# Reading a nanobody interface on a CASTOR ACT domain protein

The surface this nanobody covers combines hydrophobic strand residues, helical glutamates and loops bearing an arginine. It belongs to a CASTOR ACT domain-containing protein from Actinomycetes.

Target sequence, possibly a single domain: MNVGLTDLDDILKSLRVLNRGTYVYLPVEEVANLAEVLAVINEDEGSYAVAPAMVDVRIERFTCLTLDVHSALTSVGLTALVSTVLADAGIACNVIAGYYHDHLLVPEDKAEQAQALLAALPTKNR

Starting nanobody: DVQLQASGGGSVQAGGSLRLSCVASQNLYLFYTMGWYRQVPGSQRERVALINYRGAKLAGSVEGRFTISRDNAKNSIYLQMNNLKPEDSAVYYCRAFAESAYWGQGTQVTVSS

The predicted pose of the binder on its target:
């Protein structure tokens, strides 16, 4: 029975990266339907939603990459590994930890590169 | 660089209908949200309706009486106002939201009893 090291390796073997399209940050009062947002974050300066948007919108755009893994709730090191891989490539990454999955917001112009880097993780033997 | 032109206001008796129009100088896909706000003298503007590419939301006080719609080909949004009440009297403003808020000039709606 492998303990610790093989758990991350096993999670990486099952990892799928789902591209959920374009997302933006905007004040929560601008949201027409709150059931459709990824998150609402309440801060002292105000409340912002992370919401799906059209690719043409004139707001800074991100791509949401969802980590589709069977044991993401209890995995140790997955978020750190993913964030480090993207950081080493010079790609900004905003992590939103959901109850079921982690969701990564990356700049729209880096999304294809980010997805390719993450997709390569299951094939590494170390 | 965004201009919004609102029109369609006027005077009507209670129970009547009006349709407000707002034409944008830009393609509507550039905005996350467009909508209608209204203001009576001495009060803050209140949101009446919002619309984006995924749906629409009406204020509770106008739900069932007002409908918001958009026509991307005409760069326009509309507010259909049915069964108007005196408390609906206000200046109505079109608003678009993207990197910032853009406001049209208001159009007066007056509902007499």
């Amino acid at each position: 029975m492998n303990v610790g090291l093989t758990d991350l390796d096993d999670i990486l073997k099952s990892l799928r990266v789902l591209n959920r399209g374009t997302y933006v940050y905007l004040p929560v009062e601008e949201v027409a339907n709150l059931a459709e947002v990824l998150a609402v974050i309440n801060e002292d300066e105000g409340s912002y939603a992370v919401a799906p948007a059209m690719v043409d919108v004139r707001i800074e755009r991100f791509t949401c990459l969802t980590l589709d893994v069977h044991s993401a709730l209890t995995s140790v090191g997955l978020t750190a590994l993913v964030s480090t891989v993207l950081a080493d490539a010079g790609i900004a990454c905003n992590v939103i930890a959901g109850y079921y999955h982690d969701h990564l917001l990356v700049p729209e112009d880096k999304a294809e590169q980010a997805q390719a880097l993450l997709a390569a993780l299951p094939t590494k033997n170390r | 660089d965004v201009q919004l032109q609102a029109s369609g206001g006027g005077s009507v008796q209670a129970g009547g209908s009006l349709r407000l129009s707002c034409v944008a100088s830009q393609n509507l896909y550039l905005f996350y949200t467009m909508g209608w706000y209204r203001q009576v003298p001495g009060s803050q503007r209140e949101r009446v309706a919002l619309i984006n590419y995924r749906g629409a939301k009406l204020a509770g006080s106008v739900e069932g009486r007002f409908t918001i719609s958009r026509d991307n080909a005409k760069n326009s949004i509309y507010l259909q106002m049915n069964n108007l009440k005196p408390e609906d009297s206000a200046v109505y403003y079109c608003r678009a939201f993207a990197e910032s808020a853009y406001w049209g000039q208001g159009t007066q709606v007056t509902v007499s009893s």

The structures and binding effects described here, however plausible, are computed rather than measured. Numbering runs sequentially along each chain, following no antibody scheme. All substitutions are in the binder, and each variant is built from and compared with the baseline, the best design so far.

## The binding loops and the hydrophobic patch

What happens with Tyr29Trp and Phe31Leu in CDR1, the first binding loop? Tyr29 rests against target Met54, while Phe31 only grazes target Val57.

Prediction: The variant comes out far behind, with no reliable bound arrangement. Either substitution could be responsible.

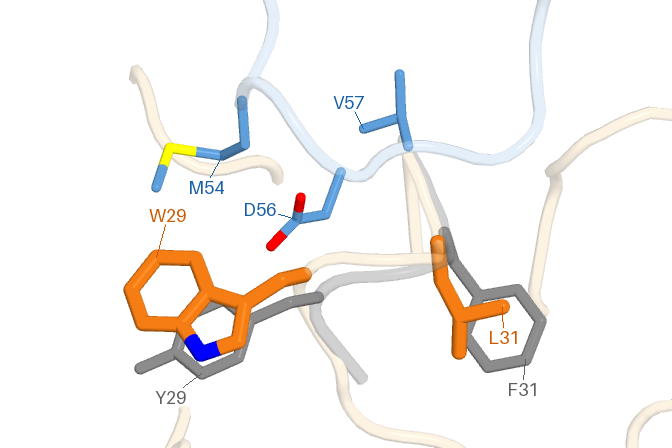
Tyr29Trp and Phe31Leu, with old side chains gray, new ones orange, and target Met54, Asp56 and Val57 blue. Throughout, dashed lines are the polar contacts of just the one model drawn; some don't hold up in repeat predictions, and the text doesn't count them.

How do Asn52Asp and Tyr53Ser fare in CDR2? Asn52 brushes target Ala32. Tyr53 hydrogen-bonds to the backbone of target Pro52 and Ala53 and lies against Ala53 and Met54.

Prediction: The pair comes out far ahead and becomes the baseline. Asp52 settles against target Ala32, and Ser53 keeps only the contact with target Met54. Smaller serine may let the loop sit better, but the two effects cannot be separated.

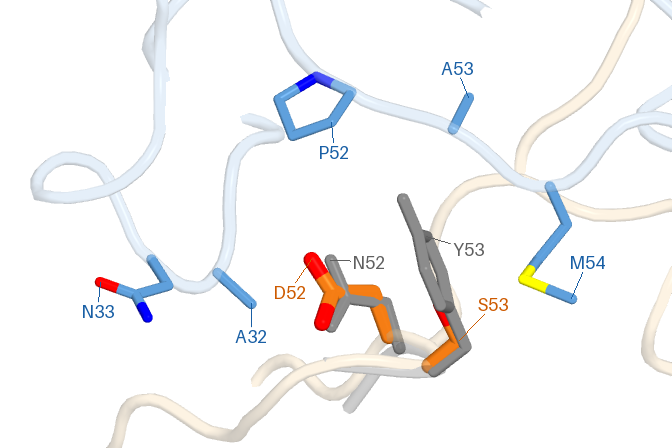
Asn52Asp and Tyr53Ser beside target Ala32, Pro52, Ala53 and Met54.

What does Phe31Ile do alone, given that Phe31 hardly reaches target Val57?

Prediction: It is very harmful, and the binder cannot be placed with confidence. So faint a contact does not explain this; the ring may instead support the shape of CDR1.

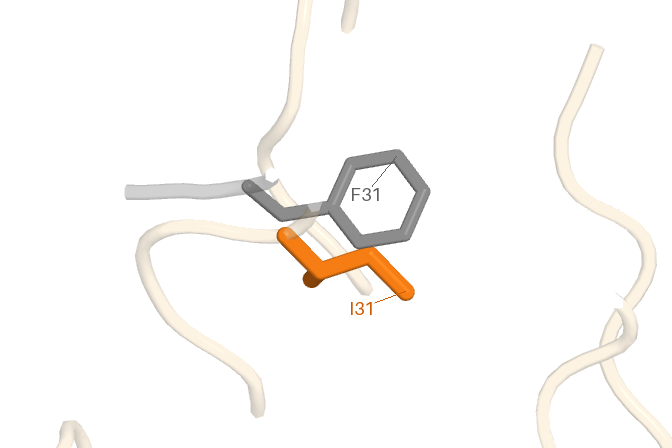
Phe31Ile, with no target residue near enough to draw.

What about Phe31Trp with Tyr32Lys? Phe31 skims target Val57, while Tyr32 contacts target Leu26 and Ile59 and hydrogen-bonds to Glu30.

Prediction: This variant falls far behind and has no dependable pose. Lysine probably suits the hydrophobic patch poorly, though the bulkier tryptophan could also matter.

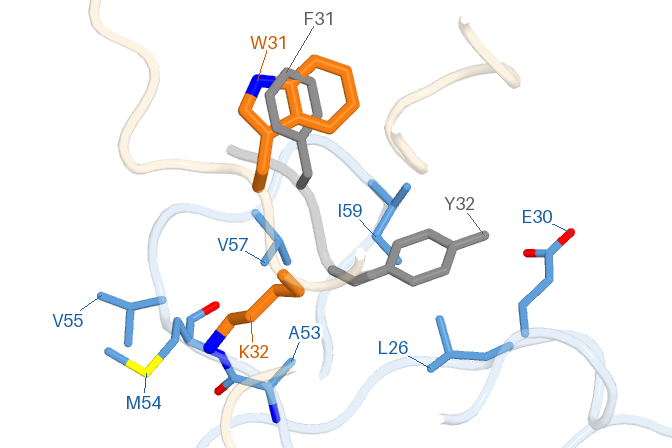
Phe31Trp and Tyr32Lys laid onto the earlier pose, near target Leu26, Glu30, Val57 and Ile59.

How does the interface respond to Tyr32Arg plus Phe97Lys in CDR3? Both original rings contact target Glu30, and Tyr32 also meets target Leu26 and Ile59.

Prediction: The pair is strongly harmful, leaving the binding geometry uncertain. Positive charges near a glutamate look attractive, but they apparently cannot replace aromatic packing here.

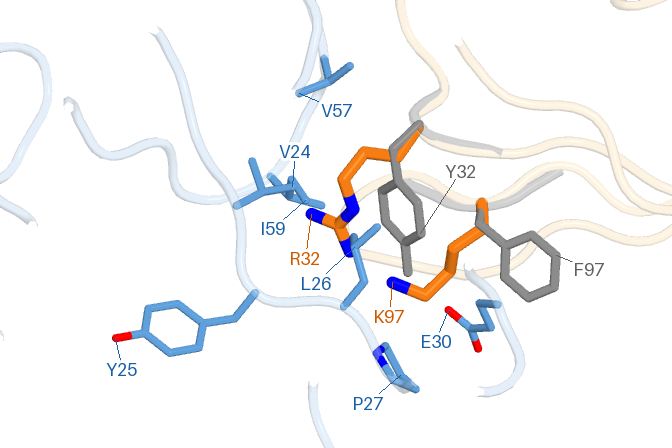
Tyr32Arg and Phe97Lys laid onto the earlier pose, near target Leu26, Pro27, Glu30 and Ile59.

## The target loops around Ala32 and Arg58

What follows from Ala56Leu in CDR2, where alanine just reaches target Ala32?

Prediction: Leucine comes out far behind. It only brushes target Ala32, Asn33 and Glu36. Binder Lys57 loses its packing against target Ala32, while binder Arg54 picks up target Met54, suggesting that the added bulk shifts the loop.

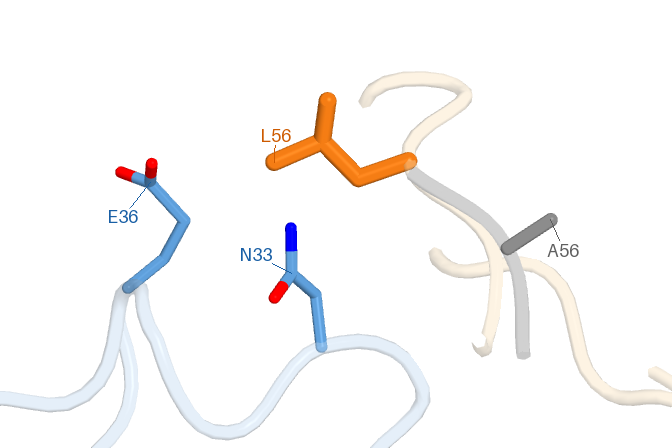
Ala56Leu near target Asn33 and Glu36, with the old binder laid onto the new pose.

What if Leu30Ser is combined with Glu99Ser? Both original residues lie against target Arg58 and form backbone-to-backbone hydrogen bonds with it, and Glu99 adds a salt bridge.

Prediction: The combination is very harmful, and no trustworthy pose emerges. Serine retains the backbone groups, so lost side-chain packing or charge is the likelier cause.

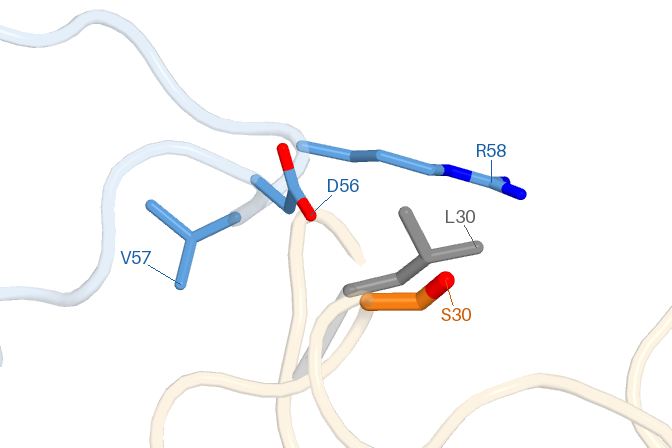
Leu30Ser beside target Asp56, Val57 and Arg58.

Where do Tyr29Phe and Gly55Arg lead? In this baseline Tyr29 lightly touches target Asp56 and Val57, and Gly55 grazes target Ala32.

Prediction: The variant lands far behind, without a convincing bound structure. Arginine may crowd CDR2, or the tyrosine hydroxyl may matter; the old contacts do not settle which.

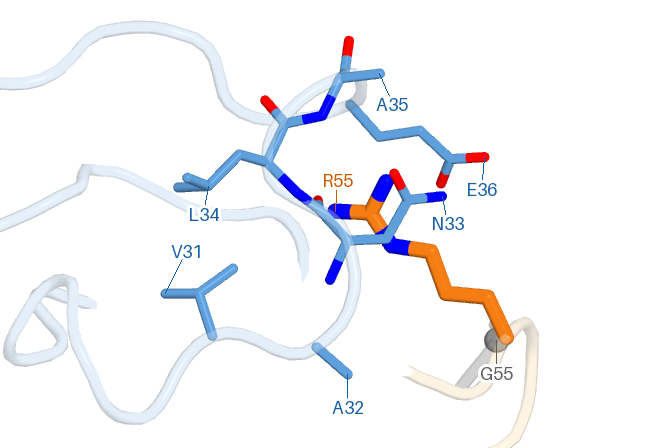
Gly55Arg laid onto the earlier pose, near target Val31 through Glu36.

## Where CDR1 and CDR2 meet the target

What is the effect of Tyr32Phe with Ile51Leu? Tyr32 meets target Leu26 and Ile59 and hydrogen-bonds to Glu30, while Ile51 skims target Ala32.

Prediction: The pair is harmless but brings no gain, so the baseline stays. Phe32 lies against target Val24, Leu26, Val31, Ala51, Ala53 and Ile59, suggesting that the ring suffices. Leu51 makes no lasting contact, and binder Asp52 gains a hydrogen bond to the backbone of target Ala32.

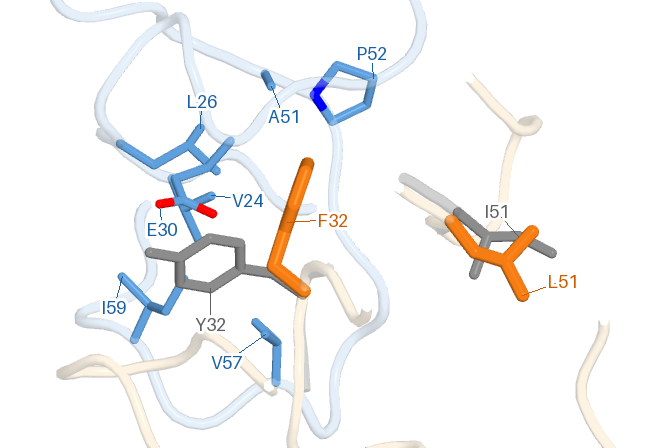
Tyr32Phe and Ile51Leu, with target Val24, Leu26, Glu30, Ala51 and Ile59.

How does Ala56Ser fare, at the alanine that brushes target Ala32?

Prediction: Serine is helpful and joins the baseline. Its own contact stays marginal, but binder Thr33 now presses against target Glu30. The benefit may be indirect, with a small polar group settling a loop that leucine disturbs.

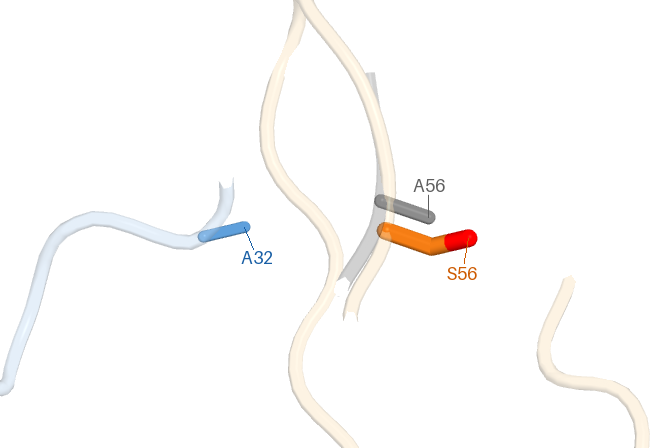
Ala56Ser beside target Ala32.

What does Tyr32Phe do by itself? The tyrosine now rests on target Val24, Leu26, Ala51, Ala53 and Val57.

Prediction: The variant comes out about level and is not kept. Phenylalanine covers nearly the same patch, trading target Val57 for Val31, so the hydroxyl appears dispensable.

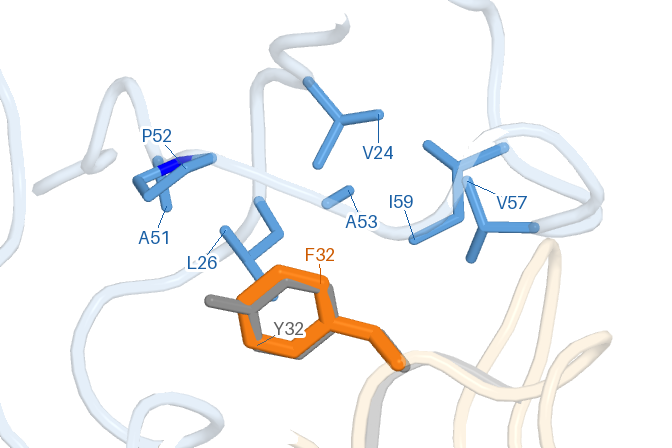
Tyr32Phe among target Val24, Leu26, Ala51, Ala53 and Val57.

What happens with Thr33Ser and Gly55Ser together? Thr33 leans on target Glu30 and hydrogen-bonds to its backbone, while Gly55 scarcely meets target Ala32.

Prediction: The pair comes out ahead and is carried forward. Ser33 hydrogen-bonds to both backbone and side chain of target Glu30, and Ser55 to target Glu36. Binder Tyr32 gains contact with target Val31, and binder Leu50 with target Glu30 and Val31. Small hydroxyl donors plausibly suit these carboxylates, though neither substitution can take sole credit.

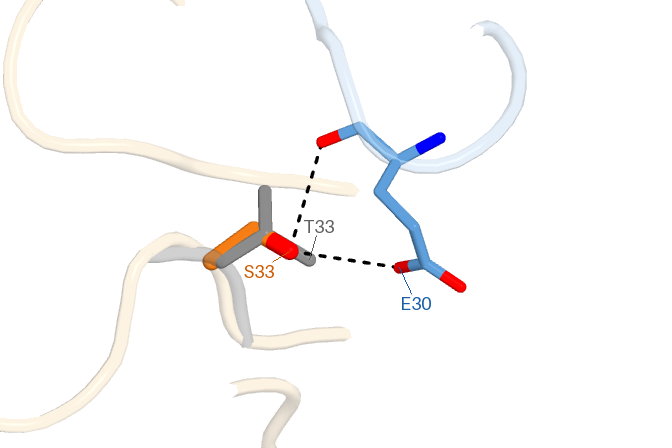
Thr33Ser beside target Glu30.

What about Asp52Ile with Phe97Met? Asp52 hydrogen-bonds to the backbone of target Ala32 but sits near the like charge of target Glu36. Phe97 covers target Leu26, Pro27, Glu30 and Ile59.

Prediction: Together they are very harmful. Ile52 contacts target Glu30 and Ala32, but Met97 merely grazes Glu30. Binder Tyr32 exchanges target Val24, Val31 and Ala51 for Pro27 and Val57. Losing the ring and the hydrogen bond probably outweighs any relief of repulsion.

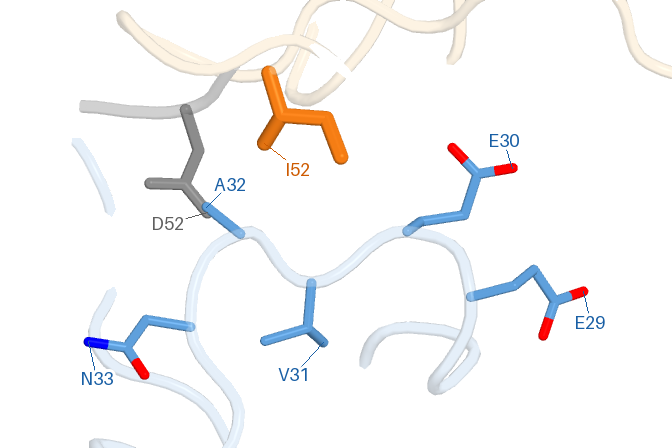
Asp52Ile near target Glu29 through Asn33.

How does Ala compare with Ser at binder position 33? Ser33Ala replaces a residue hydrogen-bonded to the backbone and side chain of target Glu30.

Prediction: Alanine comes out behind, hardly touching Glu30. Binder Tyr32, Asp52 and Ser53 also lose contacts, while gains elsewhere include a salt bridge from binder Arg54 to target Glu36. The hydroxyl, shared by serine and threonine, seems to anchor this region.

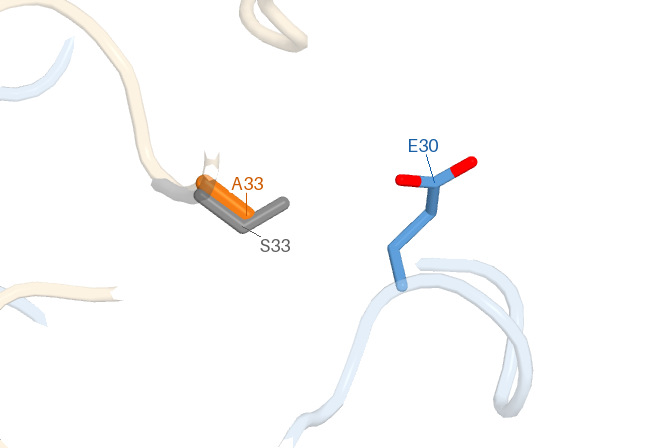
Ser33Ala beside target Glu30.

## The target stretch from Met54 to Arg58

What comes of Tyr102Asp in CDR3, where tyrosine hydrogen-bonds to target Arg58?

Prediction: The substitution is harmless, about even with the baseline, and is not adopted. Asp102 finds no stable partner despite its complementary charge. Among other shifts, binder Asp1 loses its salt bridge to target Arg58 while binder Leu30 gains packing there, so gains and losses may cancel.

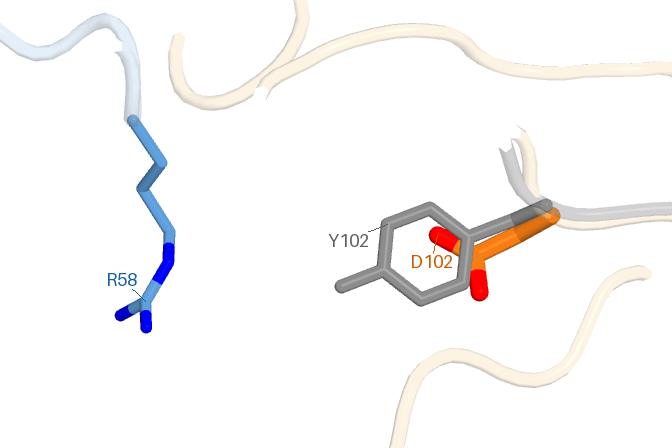
Tyr102Asp near target Arg58.

How does Tyr29Gln fare, replacing a ring that rests on target Met54?

Prediction: Glutamine is harmful. It only skims target Asp56 and Val57. Binder Leu30 gains packing against target Arg58, but binder Asp1 loses its salt bridge and binder Ser33 its bond to the target Glu30 backbone. A flexible amide probably covers methionine less well than tyrosine does.

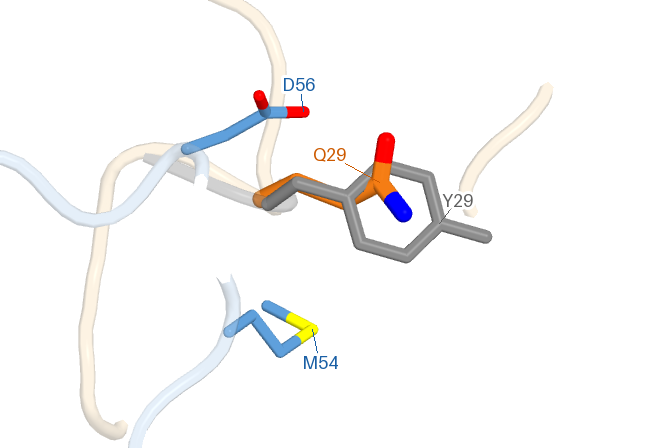
Tyr29Gln near target Met54 and Asp56.

## The whole interface

The best design carries Thr33Ser, Asn52Asp, Tyr53Ser, Gly55Ser and Ala56Ser. It comes out far ahead of the start in the prediction, with a confidently modelled interface.

Final sequence: DVQLQASGGGSVQAGGSLRLSCVASQNLYLFYSMGWYRQVPGSQRERVALIDSRSSKLAGSVEGRFTISRDNAKNSIYLQMNNLKPEDSAVYYCRAFAESAYWGQGTQVTVSS

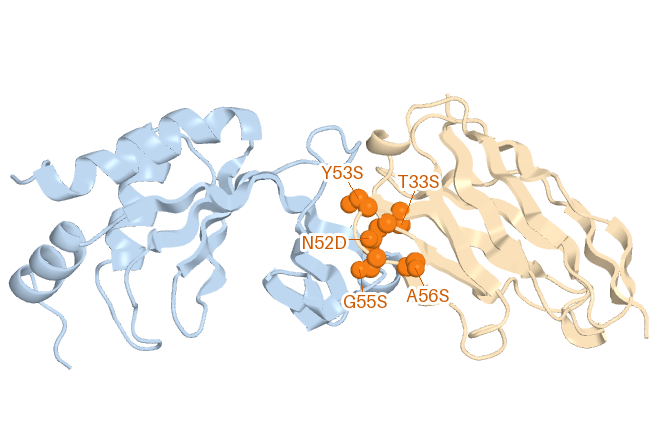
The final complex, with the target pale blue, the binder pale orange and the changed side chains as orange spheres.

The predictions favor aromatic rings over the hydrophobic patch around target Leu26: tyrosine or phenylalanine at binder position 32, and phenylalanine at 97. They also favor keeping binder Tyr29 and Phe31, even though the latter hardly meets the target.

Along target Glu30 to Glu36, the preferred binder side chains are small and polar, with serines at 33, 55 and 56, alongside the Asp52 and Ser53 pair. Binder Arg95 keeps its salt bridge to target Glu30, while binder Leu30 and Glu99 hold target Arg58 through backbone hydrogen bonds and Glu99's charge. Binder Tyr102 appears replaceable.

The predictions disfavor bulk at binder position 56, loss of the hydroxyl at 33, and variants that trade the central rings for charged or flexible chains.